Client: The target is a solute-binding protein family 3/N-terminal domain-containing protein from Thioalkalivibrio.

Target sequence: MLGRLLAGIAVLGMLSVPTVADEREAFHIAGDQDEAPYGYINRDGRFVGHYVQLMQEAFAHLWVPLRHEPYEWEEAQRLVKEGKADAIITTMTPEREEYLIASEVALAEPEWVAFVREDHPERDVLLAKERLEDFAGYRVLDYAGNGWGKANLEGLDVQREGTLSENLRRLAAGEGDVLINMSEVTEHTIRELKRAYPDEANALDRLVASSNVLDVTSMRLLVRKDSPHVHLVPRIDKVLRELGI

Starting minibinder: DAEERFEKFLRKLRRLERALQEGIRAIADDGDGDDRDDEKEEFLAMARKTLEQLFDNYMSEAGDDFDEDLAREARREVDNAFRRLRRLARAL

A model of the two together, with the target as the first chain:
């Protein structure tokens, strides 16, 4: 039994007890439950999204048991840092690099784009901007706690408060000039807002996304360096490349 | 387009089923008869959860353009895929 759960052909000949953990213990990804459409709890209470499906498919090809479970983001980070989970999915930072290694294949490269009201007097000027500093002189809406925004919107006139949802409703109602965020997360949020606030749906439909990409972040599988599963990272990368990620 | 999403779902399902079949064959080929049945059952339980996750993702992507007939067909295709995996495990 114990040798049968060694994933793939590459682990042949591993007889000793230390590799038994790979055979029996699931690879544990502590997932962010609040990042629709990448990973989130849907209206039926199920953990779904792009990362969840992608990891599920990759690990089926590896024949390695997978626990991909939802947490509040702070808790997910704590679990991996404390050795209670094997991995998280996020961008690499110098602090994380001290105890995590990243997959070579990015799981997603979310694009950050500008959102503007269709009827804004300078709509075409705002949508044509190609760099973050080009928004100087405009009121930029951003949600509280957006780390990307704090790092990348410095020097702009930023109204930083509330949630993404609240800021999209403000923008649609005529506040501010522009909101800059991950394209897919923002589009998903607009769809949910129209469902939750039918009276605002026409205003929300007037929000237009720029086709100009202002930034791209690289979301990777970050695996704890001392995980008993860390040797799987090259194999995970191989499968991800074969899936055409 | 609801039909395009369904066709993408079917392609993912078929690919996933093939990968799971190879896993069952690998367990059968390792040749420890007594433990083999237990490993197959553990693998089938994982396979069931994996197939249900694919279904849950498909249903969540449907949003407001939900198509009841395609949803029933997706449910049926997942159930059939799992039944085929279970038959393979019994046969090997």
């Amino acid at each position: 039994m114990l040798g049968r759960l060694l994933a793939g052909i590459a682990v042949l000949g591993m007889l000793s007890v230390p590799t038994v953990a790979d055979e029996r213990e699931a690879f544990h990804i502590a997932g962010d439950q609040d990042e629709a459409p990448y990973g989130y709890i849907n209206r039926d209470g199920r953990f779904v999204g792009h990362y969840v499906q992608l990891m599920q498919e990759a690990f089926a090809h590896l024949w390695v048991p997978l626990r991909h479970e939802p947490y509040e983001w702070e808790e997910a980070q704590r679990l991996v840092k404390e050795g209670k989970a094997d991995a998280i999915i996020t961008t690499m930072t110098p602090e994380r690099e001290e105890y995590l290694i990243a997959s070579e294949v990015a799981l997603a490269e979310p694009e950050w784009v500008a959102f503007v009201r269709e009827d804004h007097p300078e709509r075409d000027v705002l949508l044509a901007k190609e760099r973050l500093e080009d928004f100087a002189g405009y009121r930029v809406l951003d949600y509280a706690g957006n780390g990307w925004g704090k790092a990348n919107l410095e020097g702009l006139d930023v109204q930083r408060e509330g949630t993404l949802s609240e800021n999209l409703r403000r923008l649609a109602a005529g506040e501010g000039d522009v909101l800059i965020n991950m394209s897919e997360v923002t589009e998903h949020t607009i769809r949910e807002l129209k469902r939750a606030y039918p009276d605002e749906a026409n205003a929300l439909d007037r929000l237009v996304a720029s086709s100009n990409v202002l930034d791209v972040t690289s979301m990777r599988l970050l695996v704890r360096k001392d995980s008993p599963h860390v040797h799987l990272v090259p194999r995970i990368d191989k499968v991800l490349r074969e899936l055409g990620i | 387009d609801a039909e395009e999403r369904f066709e993408k779902f079917l392609r993912k399902l078929r690919r996933l089923e093939r990968a799971l079949q190879e896993g069952i064959r690998a367990i059968a080929d390792d040749g420890d008869g007594d433990d083999r049945d237990d490993e197959k059952e553990e693998f089938l339980a994982m396979a069931r959860k994996t197939l249900e996750q694919l279904f849950d993702n498909y249903m969540s992507e449907a949003g407001d353009d939900f198509d009841e007939d395609l949803a029933r067909e997706a449910r049926r295709e997942v159930d059939n895929a799992f039944r085929r995996l279970r038959r393979l495990a019994r046969a090997l």

Consultant: Every structure and binding effect we discuss is computed, not measured.

Client: The first step is E39F with F43Y. In the binder's second helix, E39 rests against the target's R4, and F43 against its W63. How would you characterise the impact on the bound state?

Consultant: The predicted bound state is about as stable as before. F39 meets the target's A10 and V11, while Y43 stays against W63 and hydrogen-bonds to it and to the A60 backbone. These contacts bring no net gain, so the starting design remains the parent sequence.

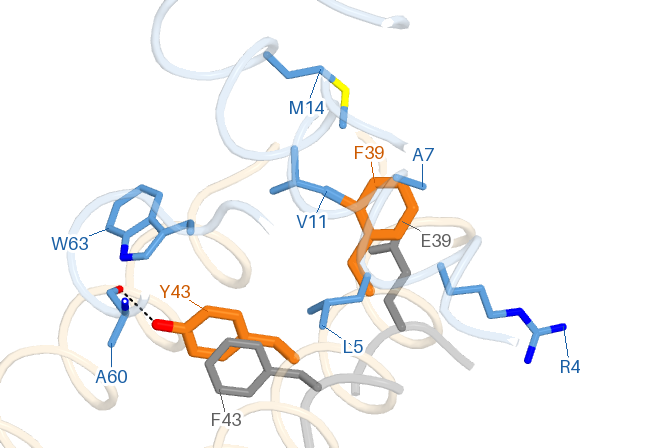
E39F and F43Y near the target's R4, V11, A60 and W63, with old side chains gray, new ones orange and target residues blue. Here and below, any dashes link polar atoms that lie close in one sampled model; the text counts only contacts that most of the models share.

Client: The binder's D32, in a loop, grazes the target's M1, and L54, in the second helix, lies against the target's Q53. Is D32E with L54K expected to increase affinity?

Consultant: No; a large decrease is expected, and no reliable bound arrangement emerges. Putting a charge in place of an interface leucine is the likelier cause, though the mutations are not separated.

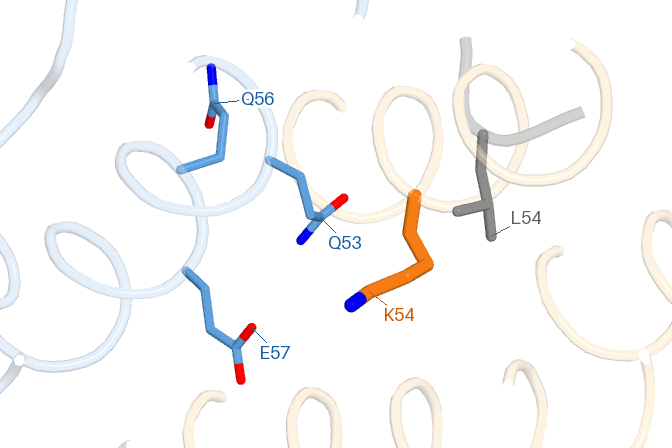
L54K beside the target's Q53, Q56 and E57.

Client: I'm planning to introduce E39D, shortening the glutamate that touches the target's R4. What happens to binding?

Consultant: Predicted binding stays put. D39 keeps no lasting hold on the target, which suggests that the R4 contact is dispensable.

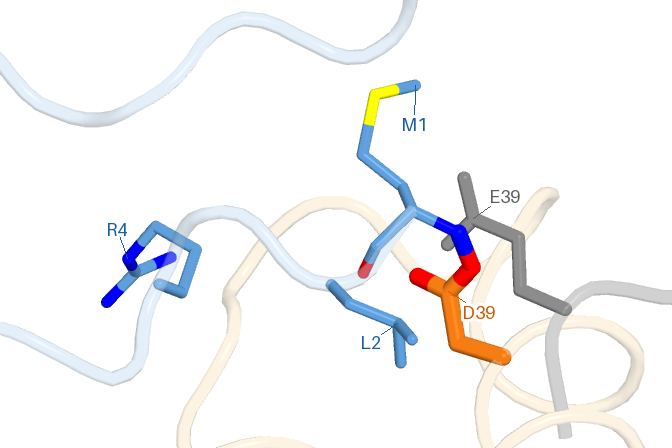
E39D near the target's M1, L2 and R4.

Client: I only have budget for variants that improve binding. In the binder's first helix, L20 brushes the target's A60, and E22 its W63. Does L20M with E22D qualify?

Consultant: It doesn't; predicted binding goes down, and the binder's placement becomes uncertain. Such light contacts hardly explain that. Aspartate suits helices less than glutamate and methionine is more flexible than leucine, so either might unsettle this helix.

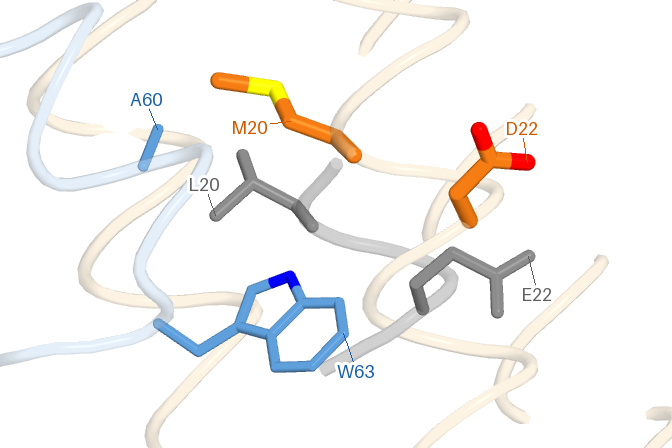
L20M and E22D with the target's A60 and W63.

Client: The binder's L51, in the second helix, has no persistent contact with the target. Sort L51A into one of three bins: stronger binder, weaker binder, or no change.

Consultant: No change is predicted. Alanine also stays clear of the target and favors helices, so the leucine's bulk appears unnecessary.

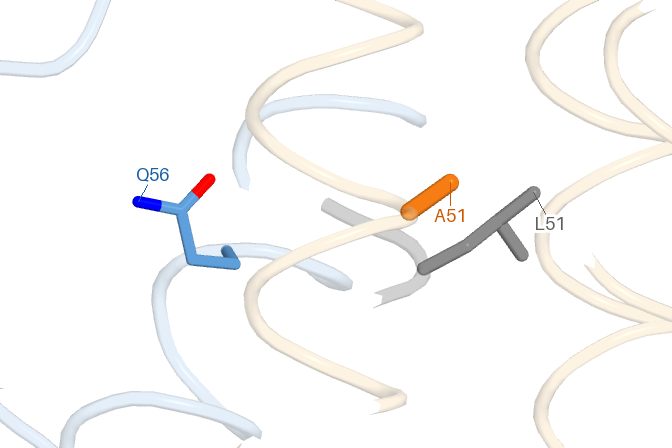
L51A near the target's Q56.

Client: In the second helix, D35 touches the target's M1, and N57 hydrogen-bonds to the backbone of its G49. How do D35H and N57H together affect the bound state?

Consultant: It is strongly destabilised in the prediction, with no trustworthy placement left. A histidine ring may be unable to reproduce asparagine's backbone bond, although D35H could also contribute.

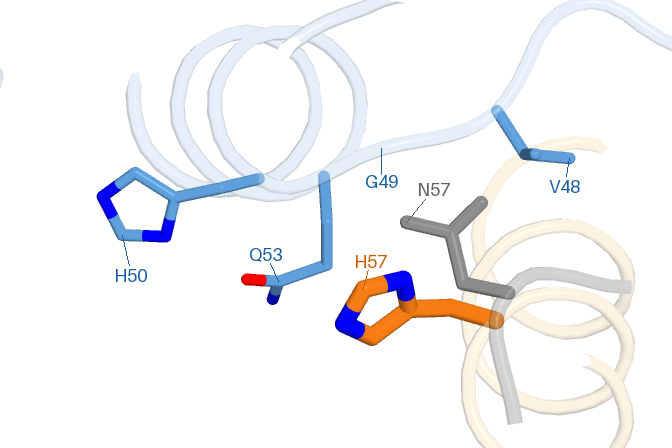
N57H beside the target's V48, G49, H50 and Q53.

Client: The binder's E61, also in the second helix, makes no consistent target contact. Is E61K expected to increase affinity?

Consultant: No; a large decrease is expected, and the complex is no longer modelled with confidence. Direct contacts don't explain it. Reversing the charge may disturb the electrostatics near the interface or within the binder.

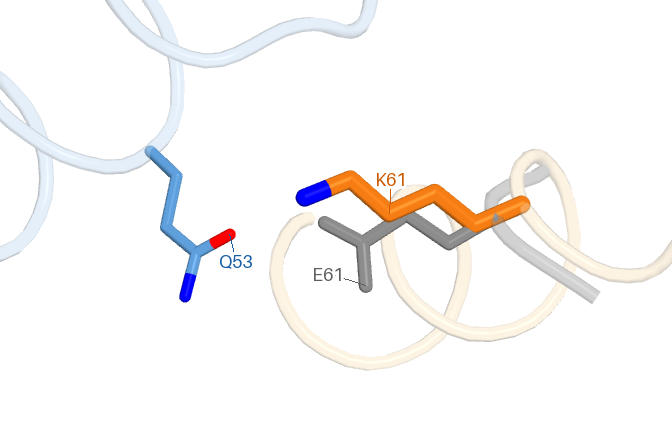
E61K near the target's Q53, with the variant overlaid on the parent's pose.

Client: I'm planning N57M with G63Y. N57 has that bond to the target's G49 backbone, and G63, in a binder loop, skims the target's R195. What happens to binding?

Consultant: Predicted binding decreases sharply, and the binder finds no dependable position. Methionine cannot replace the amide's hydrogen bond, and tyrosine may restrict a loop that needs glycine's freedom. Either could be responsible.

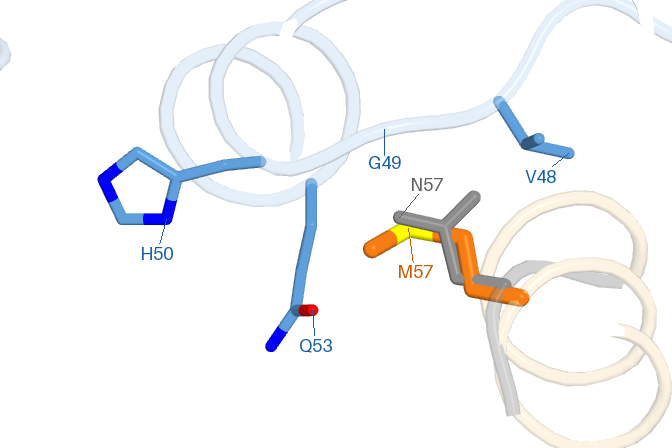
N57M beside the target's V48, G49, H50 and Q53.

Client: Back to E61, which has no regular partner on the target. Does E61D qualify for my budget?

Consultant: It doesn't; predicted binding is flat. D61 has no regular partner either. Since aspartate is tolerated and lysine is not, charge seems to matter more here than length.

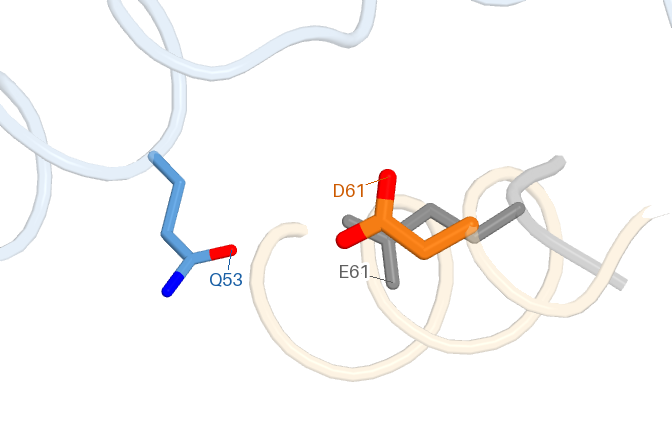
E61D near the target's Q53.

Client: L16, in the binder's first helix, lightly touches the target's E57 and A60, while G31, in a loop, makes no lasting contact. Which bin for L16R with G31S?

Consultant: A much weaker binder is predicted, with no credible docking. Arginine might seem a match for the target's E57, but it may be too long and polar for the leucine's space. An effect of G31S on the loop cannot be excluded.

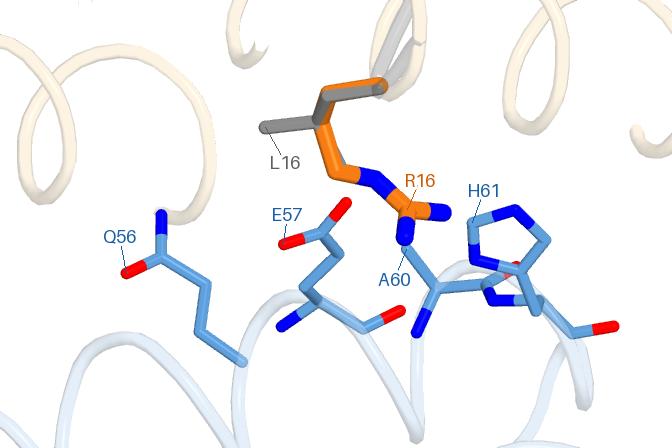
L16R near the target's Q56, E57, A60 and H61, overlaid on the parent's pose.

Client: The binder's D56, in the second helix, forms a salt bridge with the target's R46, and E61 has no stable contact. What is the impact of D56W with E61S on the bound state?

Consultant: The modelled bound state is greatly destabilised, and its geometry is unresolved. Tryptophan cannot make the salt bridge, and serine removes another negative charge. Both losses plausibly matter, but their shares are unknown.

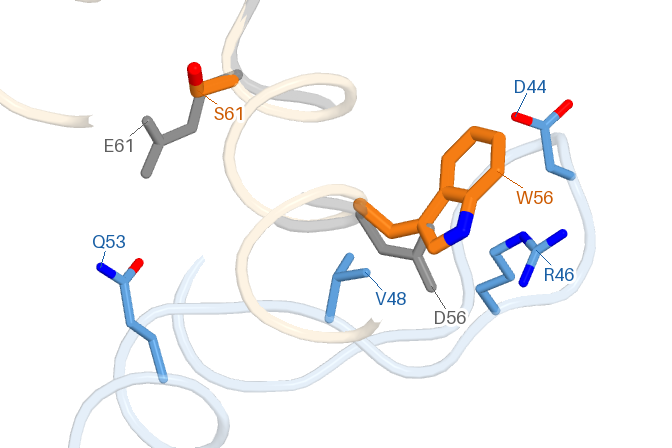
D56W and E61S with the target's D44, R46, V48 and Q53, overlaid on the parent's pose.

Client: T50, in the binder's second helix, sits against the target's Q56. Is T50N expected to increase affinity?

Consultant: No; a large decrease is expected, with no convincing complex. This lone mutation shows that the position is sensitive. Asparagine's amide reaches farther than threonine's hydroxyl and may fit poorly against the target's helix.

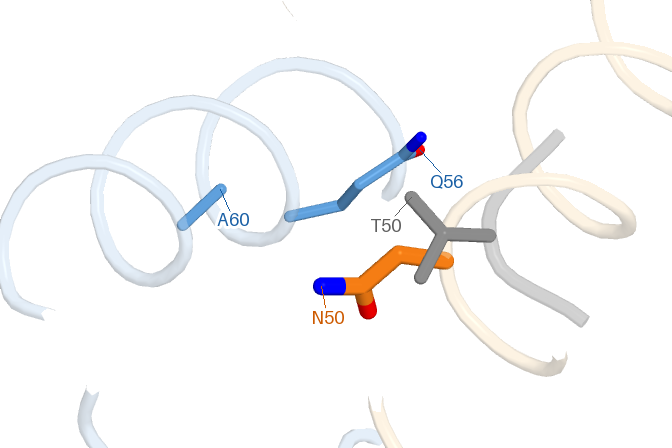
T50N beside the target's Q56 and A60.

Client: I'm planning K12I. This lysine, in the first helix, leans on the target's Q53. What happens to binding?

Consultant: Predicted binding increases greatly, and this variant becomes the parent sequence. I12 only grazes the target's Q53 and E57, so its contacts don't account for the gain. A compact nonpolar side chain may help the helices seat better, or avoid the cost of partly burying a charge.

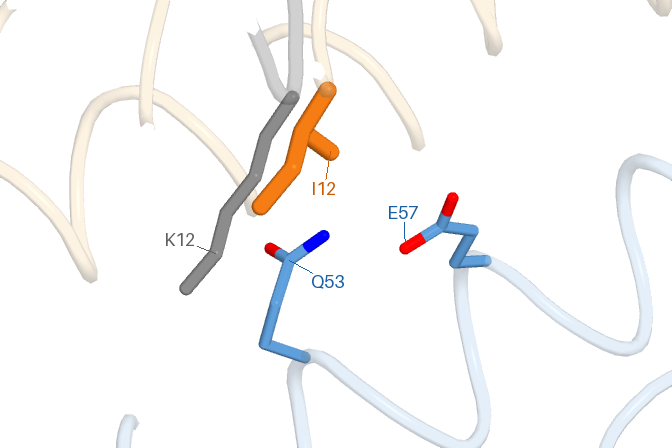
K12I beside the target's Q53 and E57.

Client: In this parent, L16 rests on the target's E57, and T50 both touches and hydrogen-bonds to its Q56. Does L16V with T50K qualify?

Consultant: It doesn't; predicted binding goes far down, and no pose can be trusted. Lysine may crowd position 50, as asparagine may have done, while valine could leave a gap at 16. Neither is isolated.

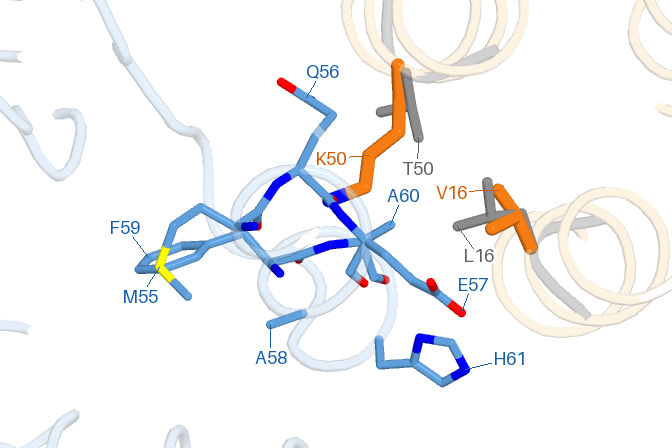
L16V and T50K along the target's Q56, E57, A60 and H61, overlaid on the parent's pose.

Client: F43 lies against the target's W63, and T50 has its hydrogen bond to the target's Q56. Which bin for F43I with T50S?

Consultant: A stronger binder is predicted, and both mutations join K12I in the parent sequence. I43 keeps the W63 contact, while S50 only brushes the target's Q56 and A60. The binder's M46 now settles against the target's W63, V64 and P65. Smaller side chains may let it approach that nonpolar loop, but neither mutation can take the credit alone.

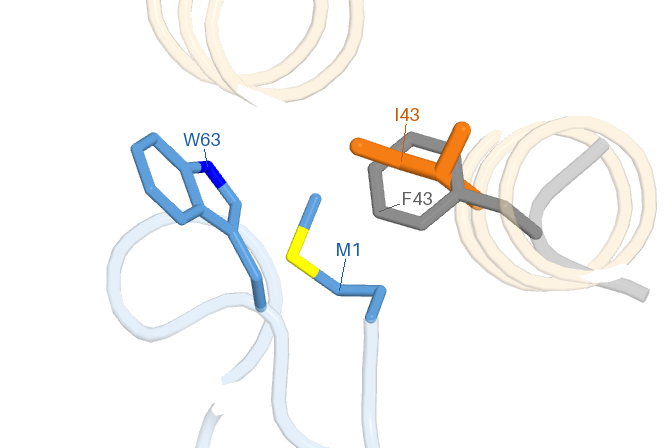
F43I with the target's M1 and W63.

Client: The binder's K49, in the second helix, touches the target's Q56 and hydrogen-bonds to its L66 backbone. N57 now nestles against the target's V48 and Q53 while bonding to G49. How would you characterise K49I with N57R?

Consultant: The predicted bound state is heavily destabilised, with no well-defined arrangement. Isoleucine cannot make the L66 bond, and arginine may overfill the asparagine's site. Every variant replacing N57 fares badly in the predictions, though each carries another mutation.

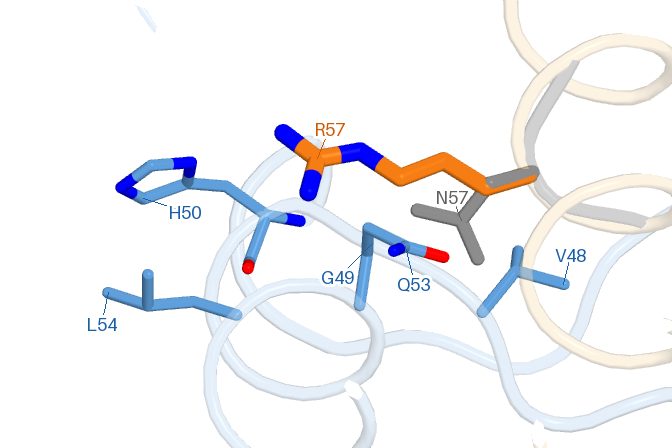
N57R near the target's V48, G49, H50 and Q53, overlaid on the parent's pose.

Client: Take K49 again, with its Q56 and L66 contacts, and the binder's Q53, which bonds to the target's F47 backbone and touches its V52 and Q56. Is K49Q with Q53I expected to increase affinity?

Consultant: No; essentially no change is expected, so the parent stays. Q49 keeps both contacts, suggesting that a hydrogen-bond donor suffices without the charge. I53 gives up the F47 bond but fits against the target's V52, Q53 and Q56, perhaps compensating. Elsewhere, the binder's S50 gains a bond to the target's Q56, and its S60 loses touch with V48.

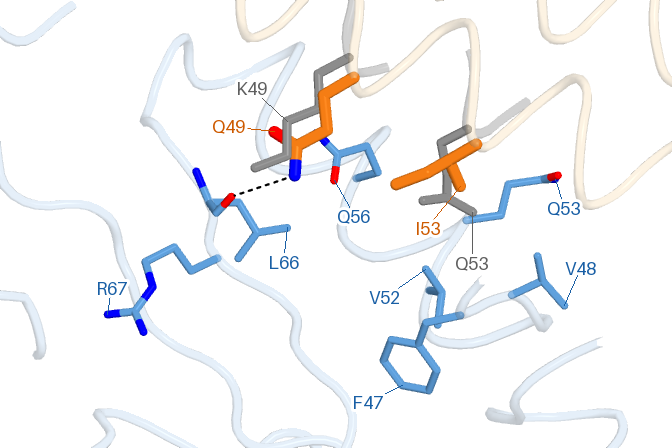
K49Q and Q53I among the target's F47, V52, Q53, Q56 and L66.

Client: I'm planning I27D, at a first-helix position with no sustained target contact. What happens to binding?

Consultant: Predicted binding stays put, and the mutation is not kept. D27 touches and hydrogen-bonds to the target's W63, but the binder shifts. Its L20 and I24 gain contact with W63 and S50 bonds to the target's Q56, while its A19, E22 and A26 lose their hold on W63. The exchanges appear to cancel.

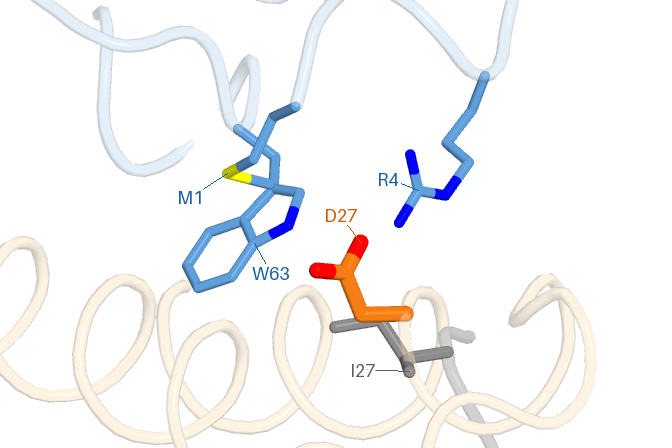
I27D with the target's M1, R4 and W63.

Client: Which design comes out best overall?

Consultant: The one carrying K12I, F43I and T50S. It is predicted to bind far better than the start, with a confidently modelled interface.

Its sequence is: DAEERFEKFLRILRRLERALQEGIRAIADDGDGDDRDDEKEEILAMARKSLEQLFDNYMSEAGDDFDEDLAREARREVDNAFRRLRRLARAL

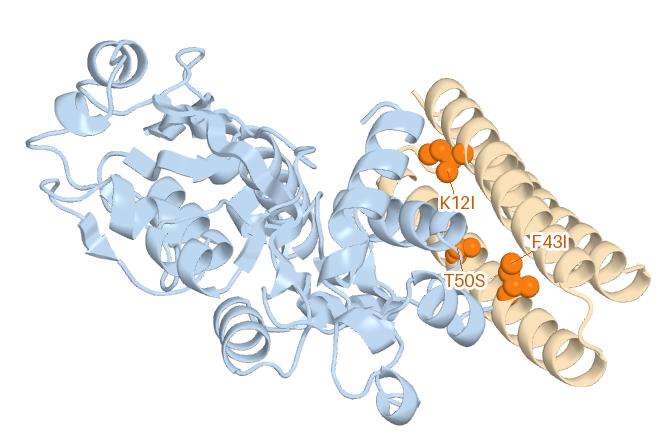
The final complex, with the target pale blue, the binder pale orange and side chains that differ from the start as orange spheres.

Client: So what does this target want from a binder?

Consultant: The predictions favor two helices covering the target's Q53 to H61 stretch, its W63 loop and the strand around R46. On the first binder helix, they favor isoleucine over lysine at 12, the clearest single gain, with R15 forming a salt bridge to the target's E57 and leucines retained at 16 and 20. On the second, they favor nonpolar I43 and M46 against the target's W63 loop, a small serine or threonine at 50, and leucine at 54.

They also favor keeping polar partners: a donor at binder position 49 for the target's L66 backbone, D56 for its R46, N57 for its G49 backbone and S60 for its N42. Much of that rests on contacts or paired mutations. Binder position 61 seems to prefer an acid, while 39 and 51 tolerate the changes tried.

The predictions argue against longer side chains at binder position 50, positive charge at 61 and, less certainly, charges at 16 or 54 and replacing D56 or N57. Extra hydrogen bonds to the target's W63 bring no predicted gain in the variants that add them.